# Swapping side chains on a minibinder against a Sphingomonas PIN domain nuclease

The surface this minibinder covers is a hydrophobic patch, rich in aromatic rings and bordered by charged side chains. It belongs to the PIN domain nuclease of a Sphingomonas toxin-antitoxin system. All structures and binding effects here are computed, and only experiments could confirm them.

Target sequence: MRYLLDTHTLIWWWDQTDRLSPNVIAVLQSRESDVFVSAATAWELGTKFRFGKLPTLGARIETYGQSLVEDGFKPLDVRPDHGLRGGLLGGDHRDPFDRLLAAQALVEDLTVLTRDPEIGRFGCKVFW

Starting binder: MRRRRRSRDFDEFYEKFMQYLILYLSGMMTGSQIREFRRFLEDNEDLLSDYFDYWDEELEEEQ

The predicted pose of the binder on its target:
Amino acid sequence: MRYLLDTHTLIWWWDQTDRLSPNVIAVLQSRESDVFVSAATAWELGTKFRFGKLPTLGARIETYGQSLVEDGFKPLDVRPDHGLRGGLLGGDHRDPFDRLLAAQALVEDLTVLTRDPEIGRFGCKVFW
Amino acid sequence: MRRRRRSRDFDEFYEKFMQYLILYLSGMMTGSQIREFRRFLEDNEDLLSDYFDYWDEELEEEQ
């Protein structure tokens, strides 16, 4: 199965795993799972860190690429077709990061690992 | 929870931020567009910070 993390799922995996469901933990620990992390999540983390909103994650952010490799997570670039699909999605959900993740999930046929069911309203598959 | 007033400035910020962010992350910006995006973020740091707080609070909202 091929999965895409939302940003909070990655934060909780690194810092507060008790907020993850047992189902999500099983996915993230499985070597049979293909787990992707969007470049949009990387930008969001870096920006939130610069604003002081992620006080416990500095070491992970300083070695971000290595941290993903250690967890077995694959980076997912944002492509123009992801951007186009995101602009074409309907609905009034105003978080551009969630909209872009949903678009990537639809284009790449990924299931989003998220506690937020609102992302699924864009029509992508969600799991928690 | 306090409800902040949503202004036309925040709505205009959101629309431009979405457009800039998508182009930036997809590698479609020229050097001058990247400088324009950086200035936009610098000019709107309070709105960007509010944006992150707003969406984090909404995730925790009671049904």

The 63-residue binder lays two helices across this surface. From the first, Phe17, Leu21 and Leu25 gather around target Trp43. From the second, Phe52 sits among target Thr47, Lys48, Phe51, Lys53 and Phe97, while binder Glu45, Asp53 and Asp56 form salt bridges with target Arg50, Lys53 and Lys48, respectively.

Each round makes one or more swaps in the parent, the best binder so far, and is judged against it.

## Round 1: Tyr24Leu, Trp55Asn and Leu59Glu

Together, Tyr24Leu, Trp55Asn and Leu59Glu are expected to reduce affinity, so the starting design remains the parent. In that design, binder Tyr24 rests on target Trp43, Trp55 on target Arg94 and Asp95, and Leu59 on target His8 and Asp116. The variant cannot be placed reliably on the target, leaving its contacts unknown. Lost hydrophobic surface is a plausible cause, but no single swap can be blamed.

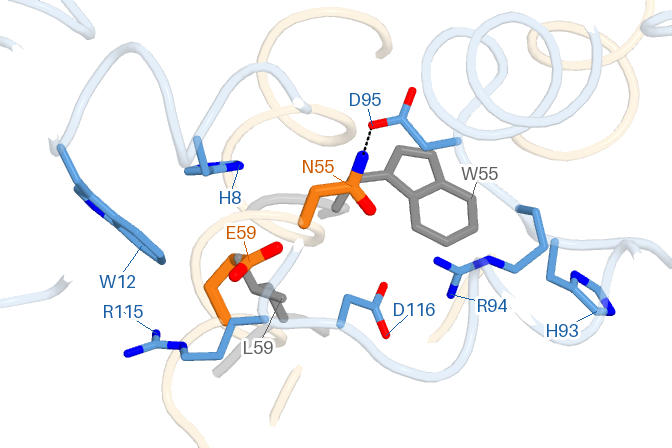
Leu59Glu and Trp55Asn near target His8, Arg94, Asp95 and Asp116, with old side chains gray, new ones orange and target residues blue. Throughout, dashed lines are the polar contacts of just the one model drawn; some don't hold up in repeat predictions, and the text doesn't count them.

## Round 2: Glu12Arg, Trp55Ile and Leu59Arg

The combination of Glu12Arg, Trp55Ile and Leu59Arg is expected to enhance affinity greatly, and it becomes the parent. Like the leucine it replaces, binder Arg59 lies against target His8, but it adds salt bridges to target Glu44, Asp95 and Asp98. Arginine's long chain and broad, positive tip suit such an acidic cluster, which may outweigh the nearby positive charge of target Lys48.

Binder Ile55 meets target Phe97, whereas the tryptophan lay against target Arg94 and Asp95. Position 12 makes no lasting contact before or after. Elsewhere, binder Tyr51 and Asp56 lose hydrogen bonds, while Ser49 gains a backbone hydrogen bond to target Lys53. The new salt bridges are an appealing explanation, though this round alone cannot divide the credit.

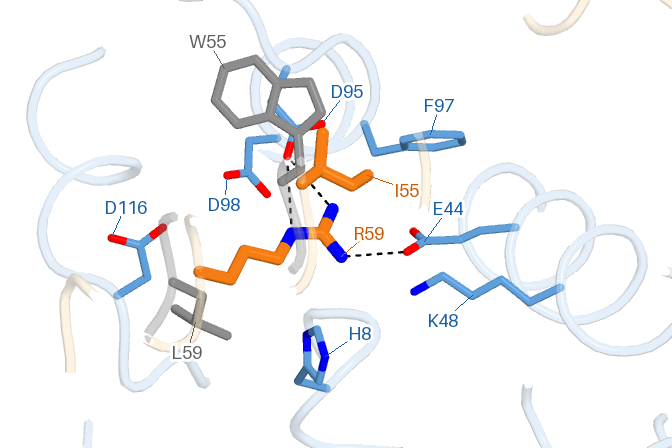
Leu59Arg and Trp55Ile with target His8, Glu44, Asp95, Phe97 and Asp98.

## Round 3: Asp56Tyr

Asp56Tyr is expected to reduce affinity sharply and is dropped. The tyrosine leans on target His8 but gives up the aspartate's salt bridge to target Lys48, and binder Arg59 loses its bridge to target Glu44. Although the aspartate sits near that same negative glutamate, it seems to support a network of charges that a bulky, neutral ring disrupts.

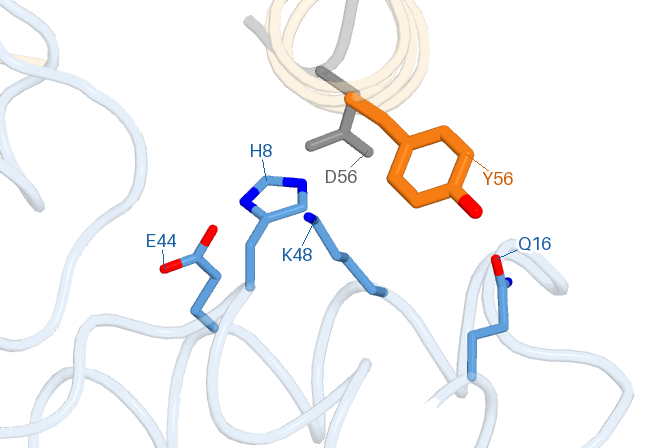
Asp56Tyr beside target His8, Gln16, Glu44 and Lys48.

## Round 4: Phe17Leu, Glu45Asp and Tyr51Asn

With Phe17Leu, Glu45Asp and Tyr51Asn, a large reduction in affinity is expected, and the parent stands. Binder Phe17 contacts target Trp43 and Phe97, whereas leucine only grazes the tryptophan. Binder Asn51 loses the tyrosine's contact with target Pro96. Binder Asp45 keeps the bridge to target Arg50 and touches target Phe51, so removing the aromatic rings looks the likelier cause.

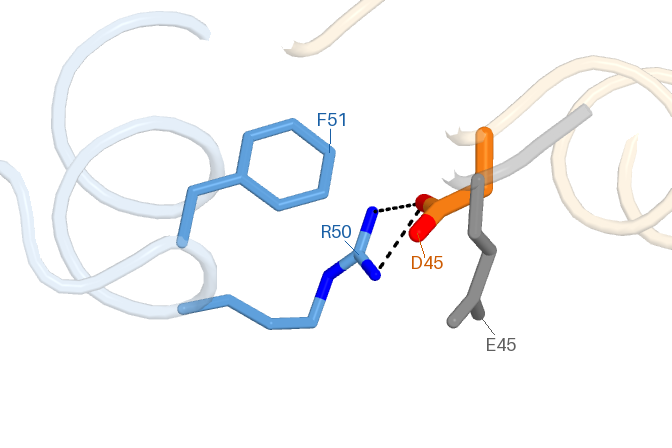
Glu45Asp beside target Arg50 and Phe51.

## Round 5: Leu41His, Glu45Asp and Arg59His

Leu41His, Glu45Asp and Arg59His are jointly expected to reduce affinity and are set aside. Binder His59 hydrogen-bonds to target Asp95 and touches target His8 and Asp116, but this shorter, mostly neutral side chain forms none of arginine's salt bridges, which may explain the loss. Binder position 41 trades a faint contact with target Trp43 for one with target Arg50, to which binder Asp45 stays paired.

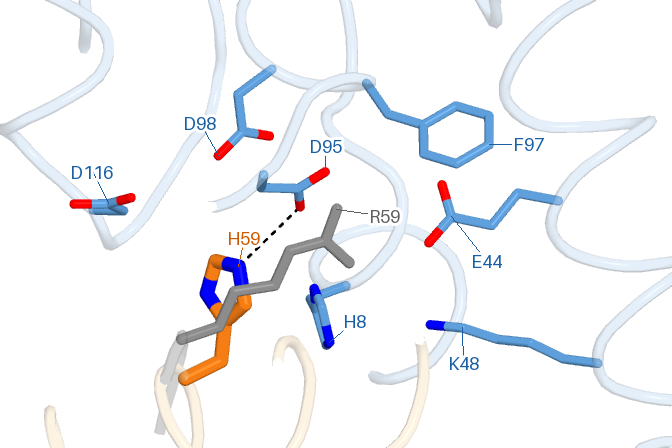
Arg59His among target His8, Glu44, Asp95, Asp98 and Asp116.

## Round 6: Met28Gln, Glu45Pro and Tyr51Asn

Combining Met28Gln, Glu45Pro and Tyr51Asn is expected to reduce affinity severely, so none is kept. The parent's side chains engage target Pro80, Arg50 and Pro96, respectively, but no dependable binding arrangement emerges for the variant. Proline removes a charge and may distort the second helix, while the other swaps put polar amides where the parent covers the target's proline rings.

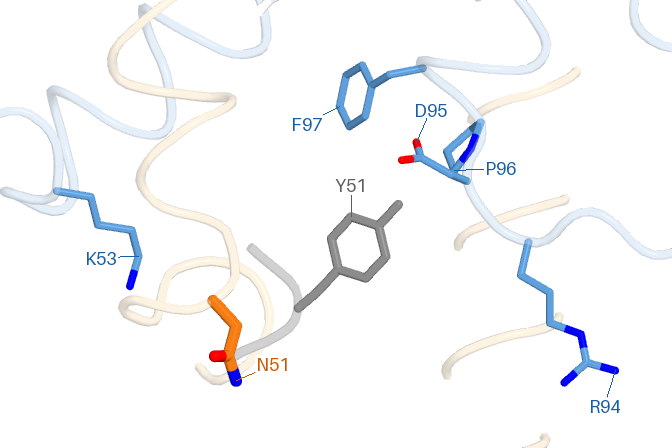
Tyr51Asn, with the variant laid onto the parent's pose, near target Asp95, Pro96 and Phe97.

## Round 7: Leu25Trp and Gln63Phe

Leu25Trp with Gln63Phe is expected to reduce affinity greatly, leaving the parent in place. Binder Leu25 fits against target Ala40, Trp43 and Leu100. Tryptophan keeps only the last of these and shifts toward target Val78, Pro96 and Phe97, while binder Leu21 loses touch with target Trp43, suggesting that the large ring displaces the helix. At the binder's tail, Phe63 still touches target Arg115 but lacks glutamine's hydrogen bond to it.

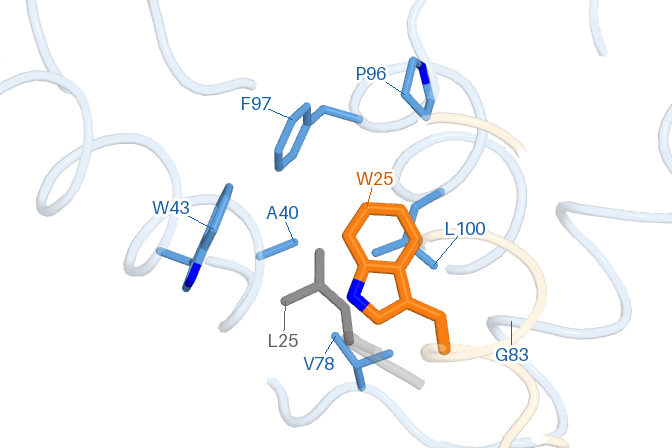
Leu25Trp with target Ala40, Trp43, Val78, Pro96, Phe97 and Leu100.

## Round 8: Glu45Gln and Arg59Ala

For Glu45Gln plus Arg59Ala, the expectation is reduced affinity, and the pair is discarded. Binder Gln45 replaces the salt bridge to target Arg50 with a hydrogen bond. Binder Ala59 touches target His8 and makes a backbone hydrogen bond to target Arg115, but cannot reach the acidic cluster. Either lost charge could contribute.

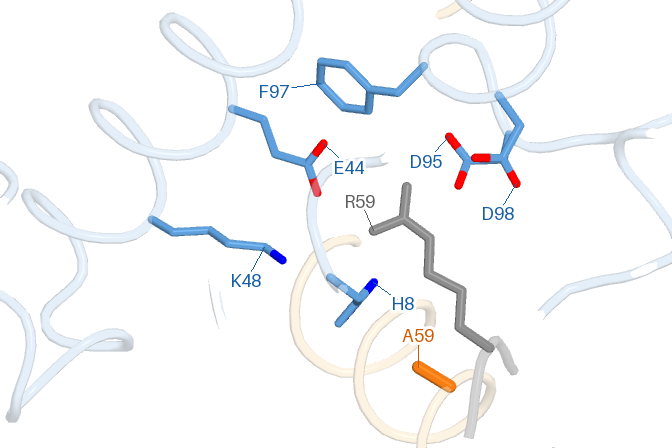
Arg59Ala near target His8, Glu44, Asp95 and Asp98.

## Round 9: Leu25Phe and Glu45Thr

Pairing Leu25Phe with Glu45Thr is expected to reduce affinity steeply, so the parent is unchanged. Binder Phe25 retains leucine's partners and adds target Val78. Binder Thr45 touches target Phe51 but forfeits the bridge to target Arg50. These contacts hardly explain so large a drop, though crowding by the ring or threonine's weak preference for helices may play a part.

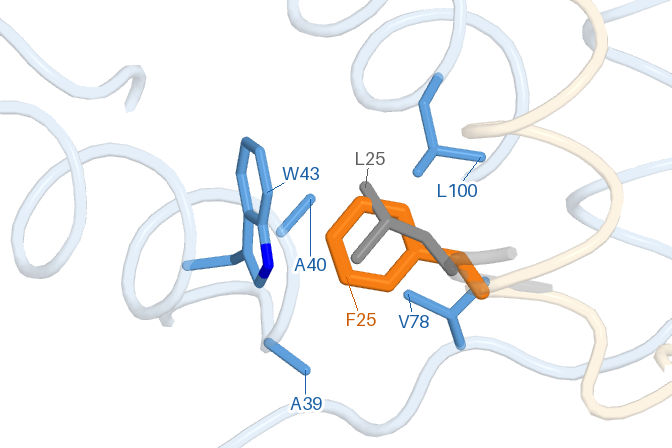
Leu25Phe against target Ala40, Trp43, Val78 and Leu100.

## Round 10: Ser26Arg, Ile55Ala and Glu62Ile

As a set, Ser26Arg, Ile55Ala and Glu62Ile are expected to reduce affinity greatly and are not retained. In the parent, Ser26 skims the target around Val78 and Arg79, Ile55 meets target Phe97, and Glu62 lies by target Asp116 and Glu118. The variant's placement is too uncertain to read contacts from. Repulsion from target Arg79 and lost packing at target Phe97 are only possibilities.

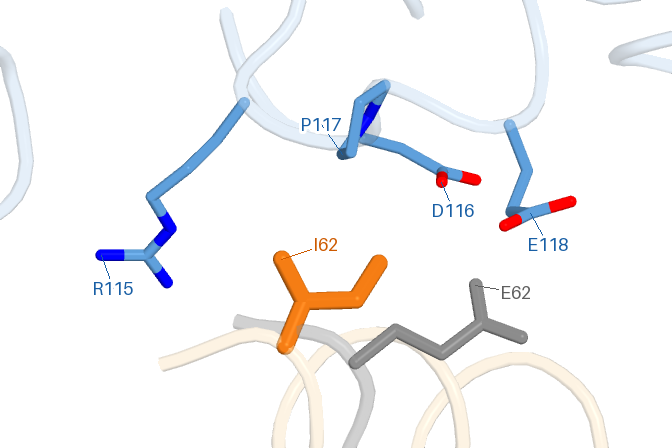
Glu62Ile near target Arg115, Asp116, Pro117 and Glu118.

## Round 11: Asp9Glu

Asp9Glu is expected to leave affinity about the same, and the parent keeps Asp9. Neither side chain consistently reaches the target, and the charge is preserved.

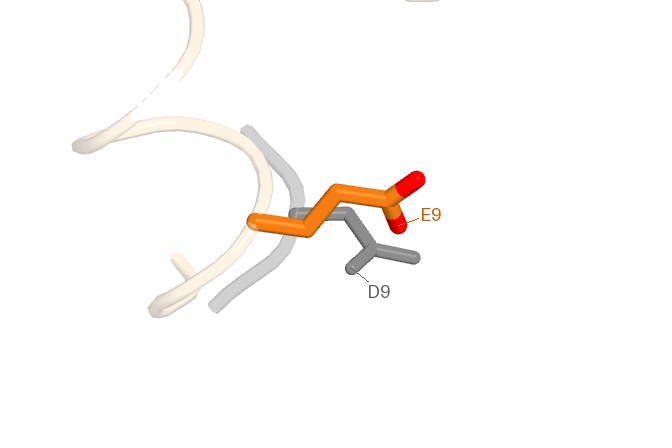
Asp9Glu, with no target residue close enough to draw.

## Round 12: Arg59Asn

On its own, Arg59Asn is expected to reduce affinity, so arginine stays. Asparagine hydrogen-bonds to target His8 but loses the salt bridges to target Glu44, Asp95 and Asp98, and binder Ile55 slips off target Phe97. This single swap isolates position 59 and supports the inference that arginine's reach and charge matter there.

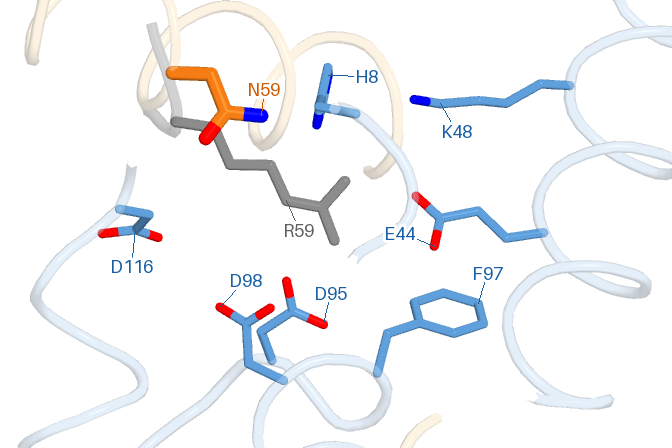
Arg59Asn with target His8, Glu44, Asp95 and Asp98.

## Round 13: Phe52Met

Phe52Met is expected to enhance affinity and is carried into a new parent. Methionine keeps the ring's contacts with target Thr47, Lys48, Lys53 and Phe97, and exchanges target Phe51 for Trp43. A flexible hydrophobic chain may settle into this pocket more comfortably than a rigid ring.

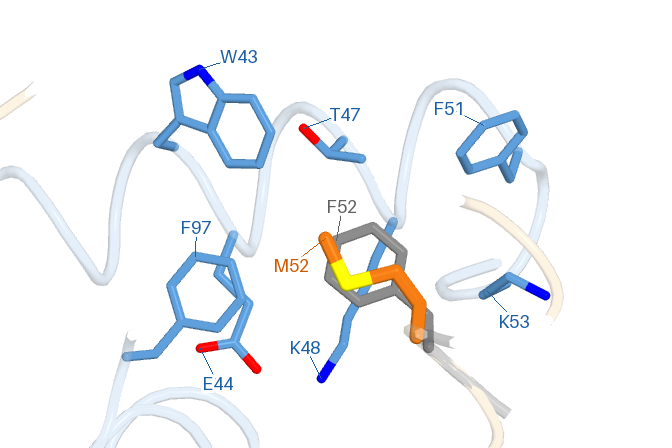
Phe52Met among target Trp43, Thr47, Lys48, Phe51, Lys53 and Phe97.

## Round 14: Leu21Phe, Glu45Tyr and Arg59Tyr

Introducing Leu21Phe, Glu45Tyr and Arg59Tyr is expected to reduce affinity, and the parent holds. Binder Phe21 keeps target Trp43 and Phe97 but loses Pro96. Binder Tyr45 rests on target Phe51 instead of pairing with Arg50. Binder Tyr59 hydrogen-bonds to target Asp6 and touches target His8, Trp12 and Asp116. The new ring contacts apparently fail to repay the lost salt bridges and altered packing.

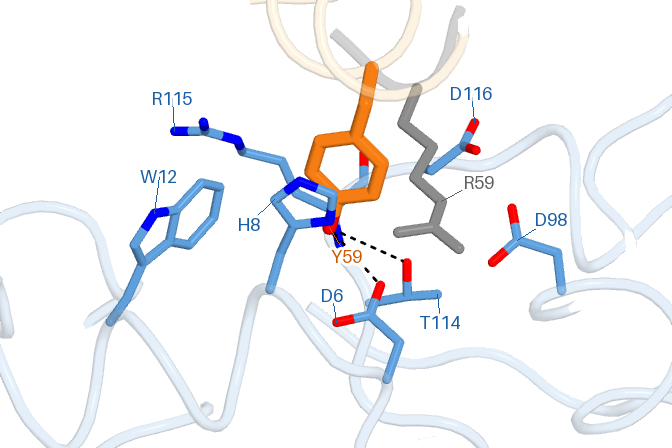
Arg59Tyr near target Asp6, His8, Trp12 and Asp116.

## Round 15: Arg3Glu and Met52Thr

From Arg3Glu and Met52Thr, a large reduction in affinity is expected, and neither goes forward. Binder Thr52 touches target Lys48 and hydrogen-bonds to target Lys53, but loses methionine's contacts with target Trp43, Thr47 and Phe97. Binder position 3 has no regular partner in either form, so an underfilled pocket is the likelier cause, although the swaps are not separated.

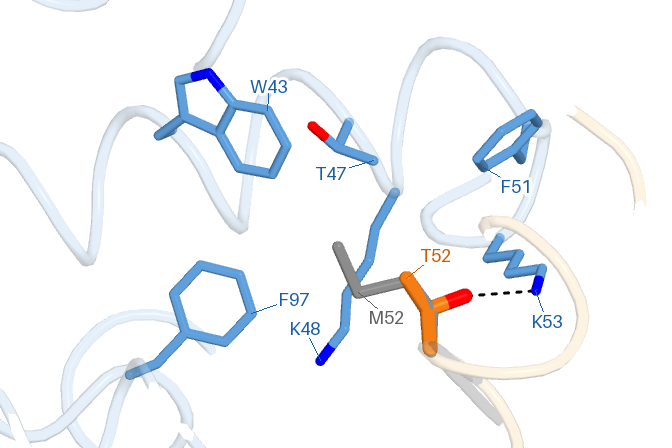
Met52Thr with target Trp43, Thr47, Lys48, Lys53 and Phe97.

## Round 16: Asp11Phe and Met18Ala

Together, Asp11Phe and Met18Ala are expected to enhance affinity, and both join the parent. Binder position 11 loses its salt bridge to target Arg94 and finds no lasting replacement. Binder Ala18 still touches target Pro96, which gains contact with binder Ile22 and loses it with binder Phe17. The small, helix-friendly alanine may let the helix seat better, but the contacts do not clearly explain the gain or assign it to either swap.

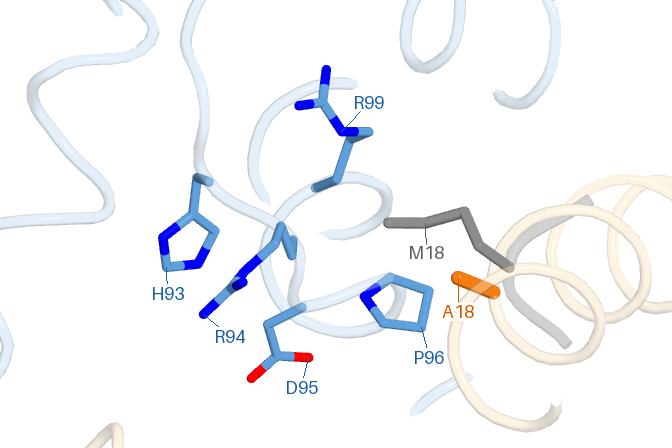
Met18Ala near target Arg94, Pro96 and Arg99.

## Round 17: Phe40Trp and Glu45Asp

With Phe40Trp and Glu45Asp, affinity is expected to stay roughly level, so the parent is retained. Neither ring at binder position 40 engages the target consistently. At binder position 45, either acid pairs with target Arg50 and rests against target Phe51.

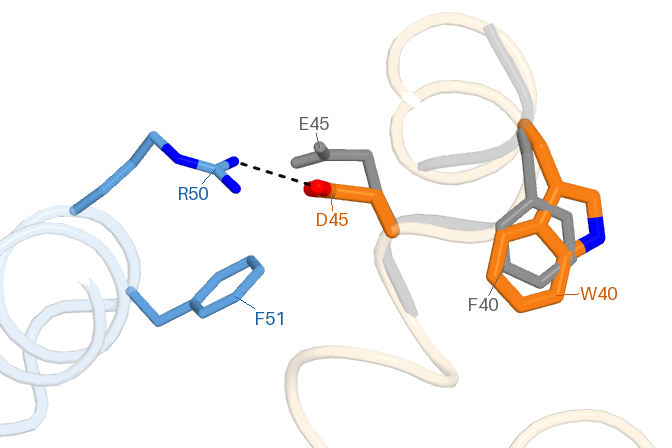
Glu45Asp and Phe40Trp, shown with target Arg50 and Phe51.

## Round 18: Glu45Asp

Glu45Asp alone is expected to make no appreciable difference to affinity and is not adopted. The shorter acid preserves the contacts with target Arg50 and Phe51. This suggests that its companion swaps drive the losses in rounds 4 and 5, although those rounds use an earlier parent.

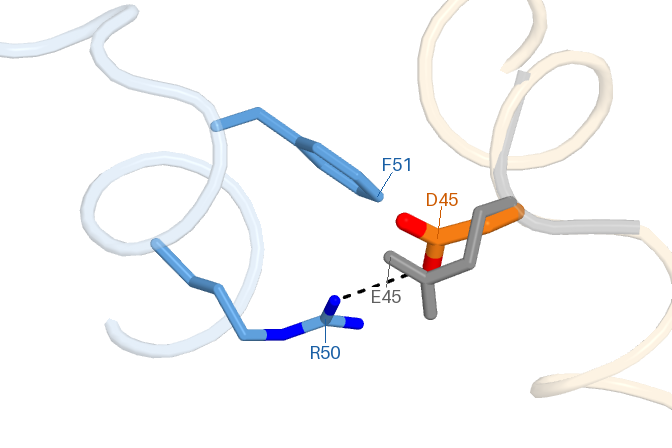
Glu45Asp next to target Arg50 and Phe51.

## Round 19: Glu42Asp

After Glu42Asp, expected affinity is essentially unchanged, and the parent keeps its glutamate. The swap conserves charge at a binder position with no persistent target partner.

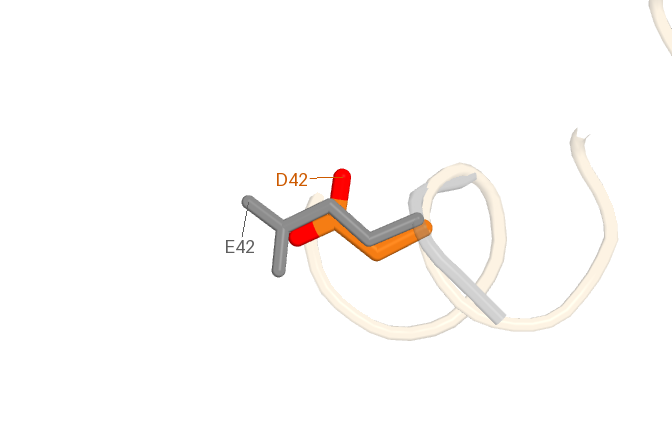
Glu42Asp, with no target residue near enough to be shown.

## The resulting design

The best design overall is the parent from round 16, which carries Asp11Phe, Glu12Arg, Met18Ala, Phe52Met, Trp55Ile and Leu59Arg. These swaps are expected to enhance affinity greatly over the start, and the interface is predicted with confidence.

Final binder: MRRRRRSRDFFRFYEKFAQYLILYLSGMMTGSQIREFRRFLEDNEDLLSDYMDYIDEEREEEQ

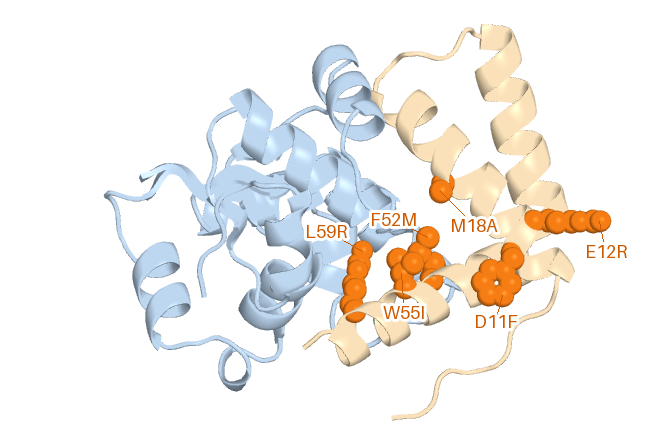
The whole final complex, with the target pale blue, the binder pale orange and side chains that differ from the start as orange spheres.

## What this target wants from a binder

The predictions favor a closely fitted hydrophobic center. Binder Phe17, Leu21, Leu25, Tyr51 and Ile55 cover the patch around target Trp43, Pro96 and Phe97, with a small alanine accommodated at binder position 18. Binder position 52 appears to need a long, flexible nonpolar chain, with methionine preferred to phenylalanine.

Around that center, they favor complementary charges: arginine at binder position 59 for target Glu44, Asp95 and Asp98, aspartate at 56 for target Lys48, and either acid at 45 for target Arg50. Binder Tyr14, Ser49 and Asp53 add polar contacts but are never varied.

The predictions argue against tyrosine at binder position 56 and against giving up Arg59. With less certainty, since the swaps come in groups, they also disfavor aromatic bulk at 25, a short polar residue at 52, an uncharged residue at 45, and loss of the rings at 17 and 51. Conservative swaps away from the interface, as at 9, 40 and 42, are expected to change little.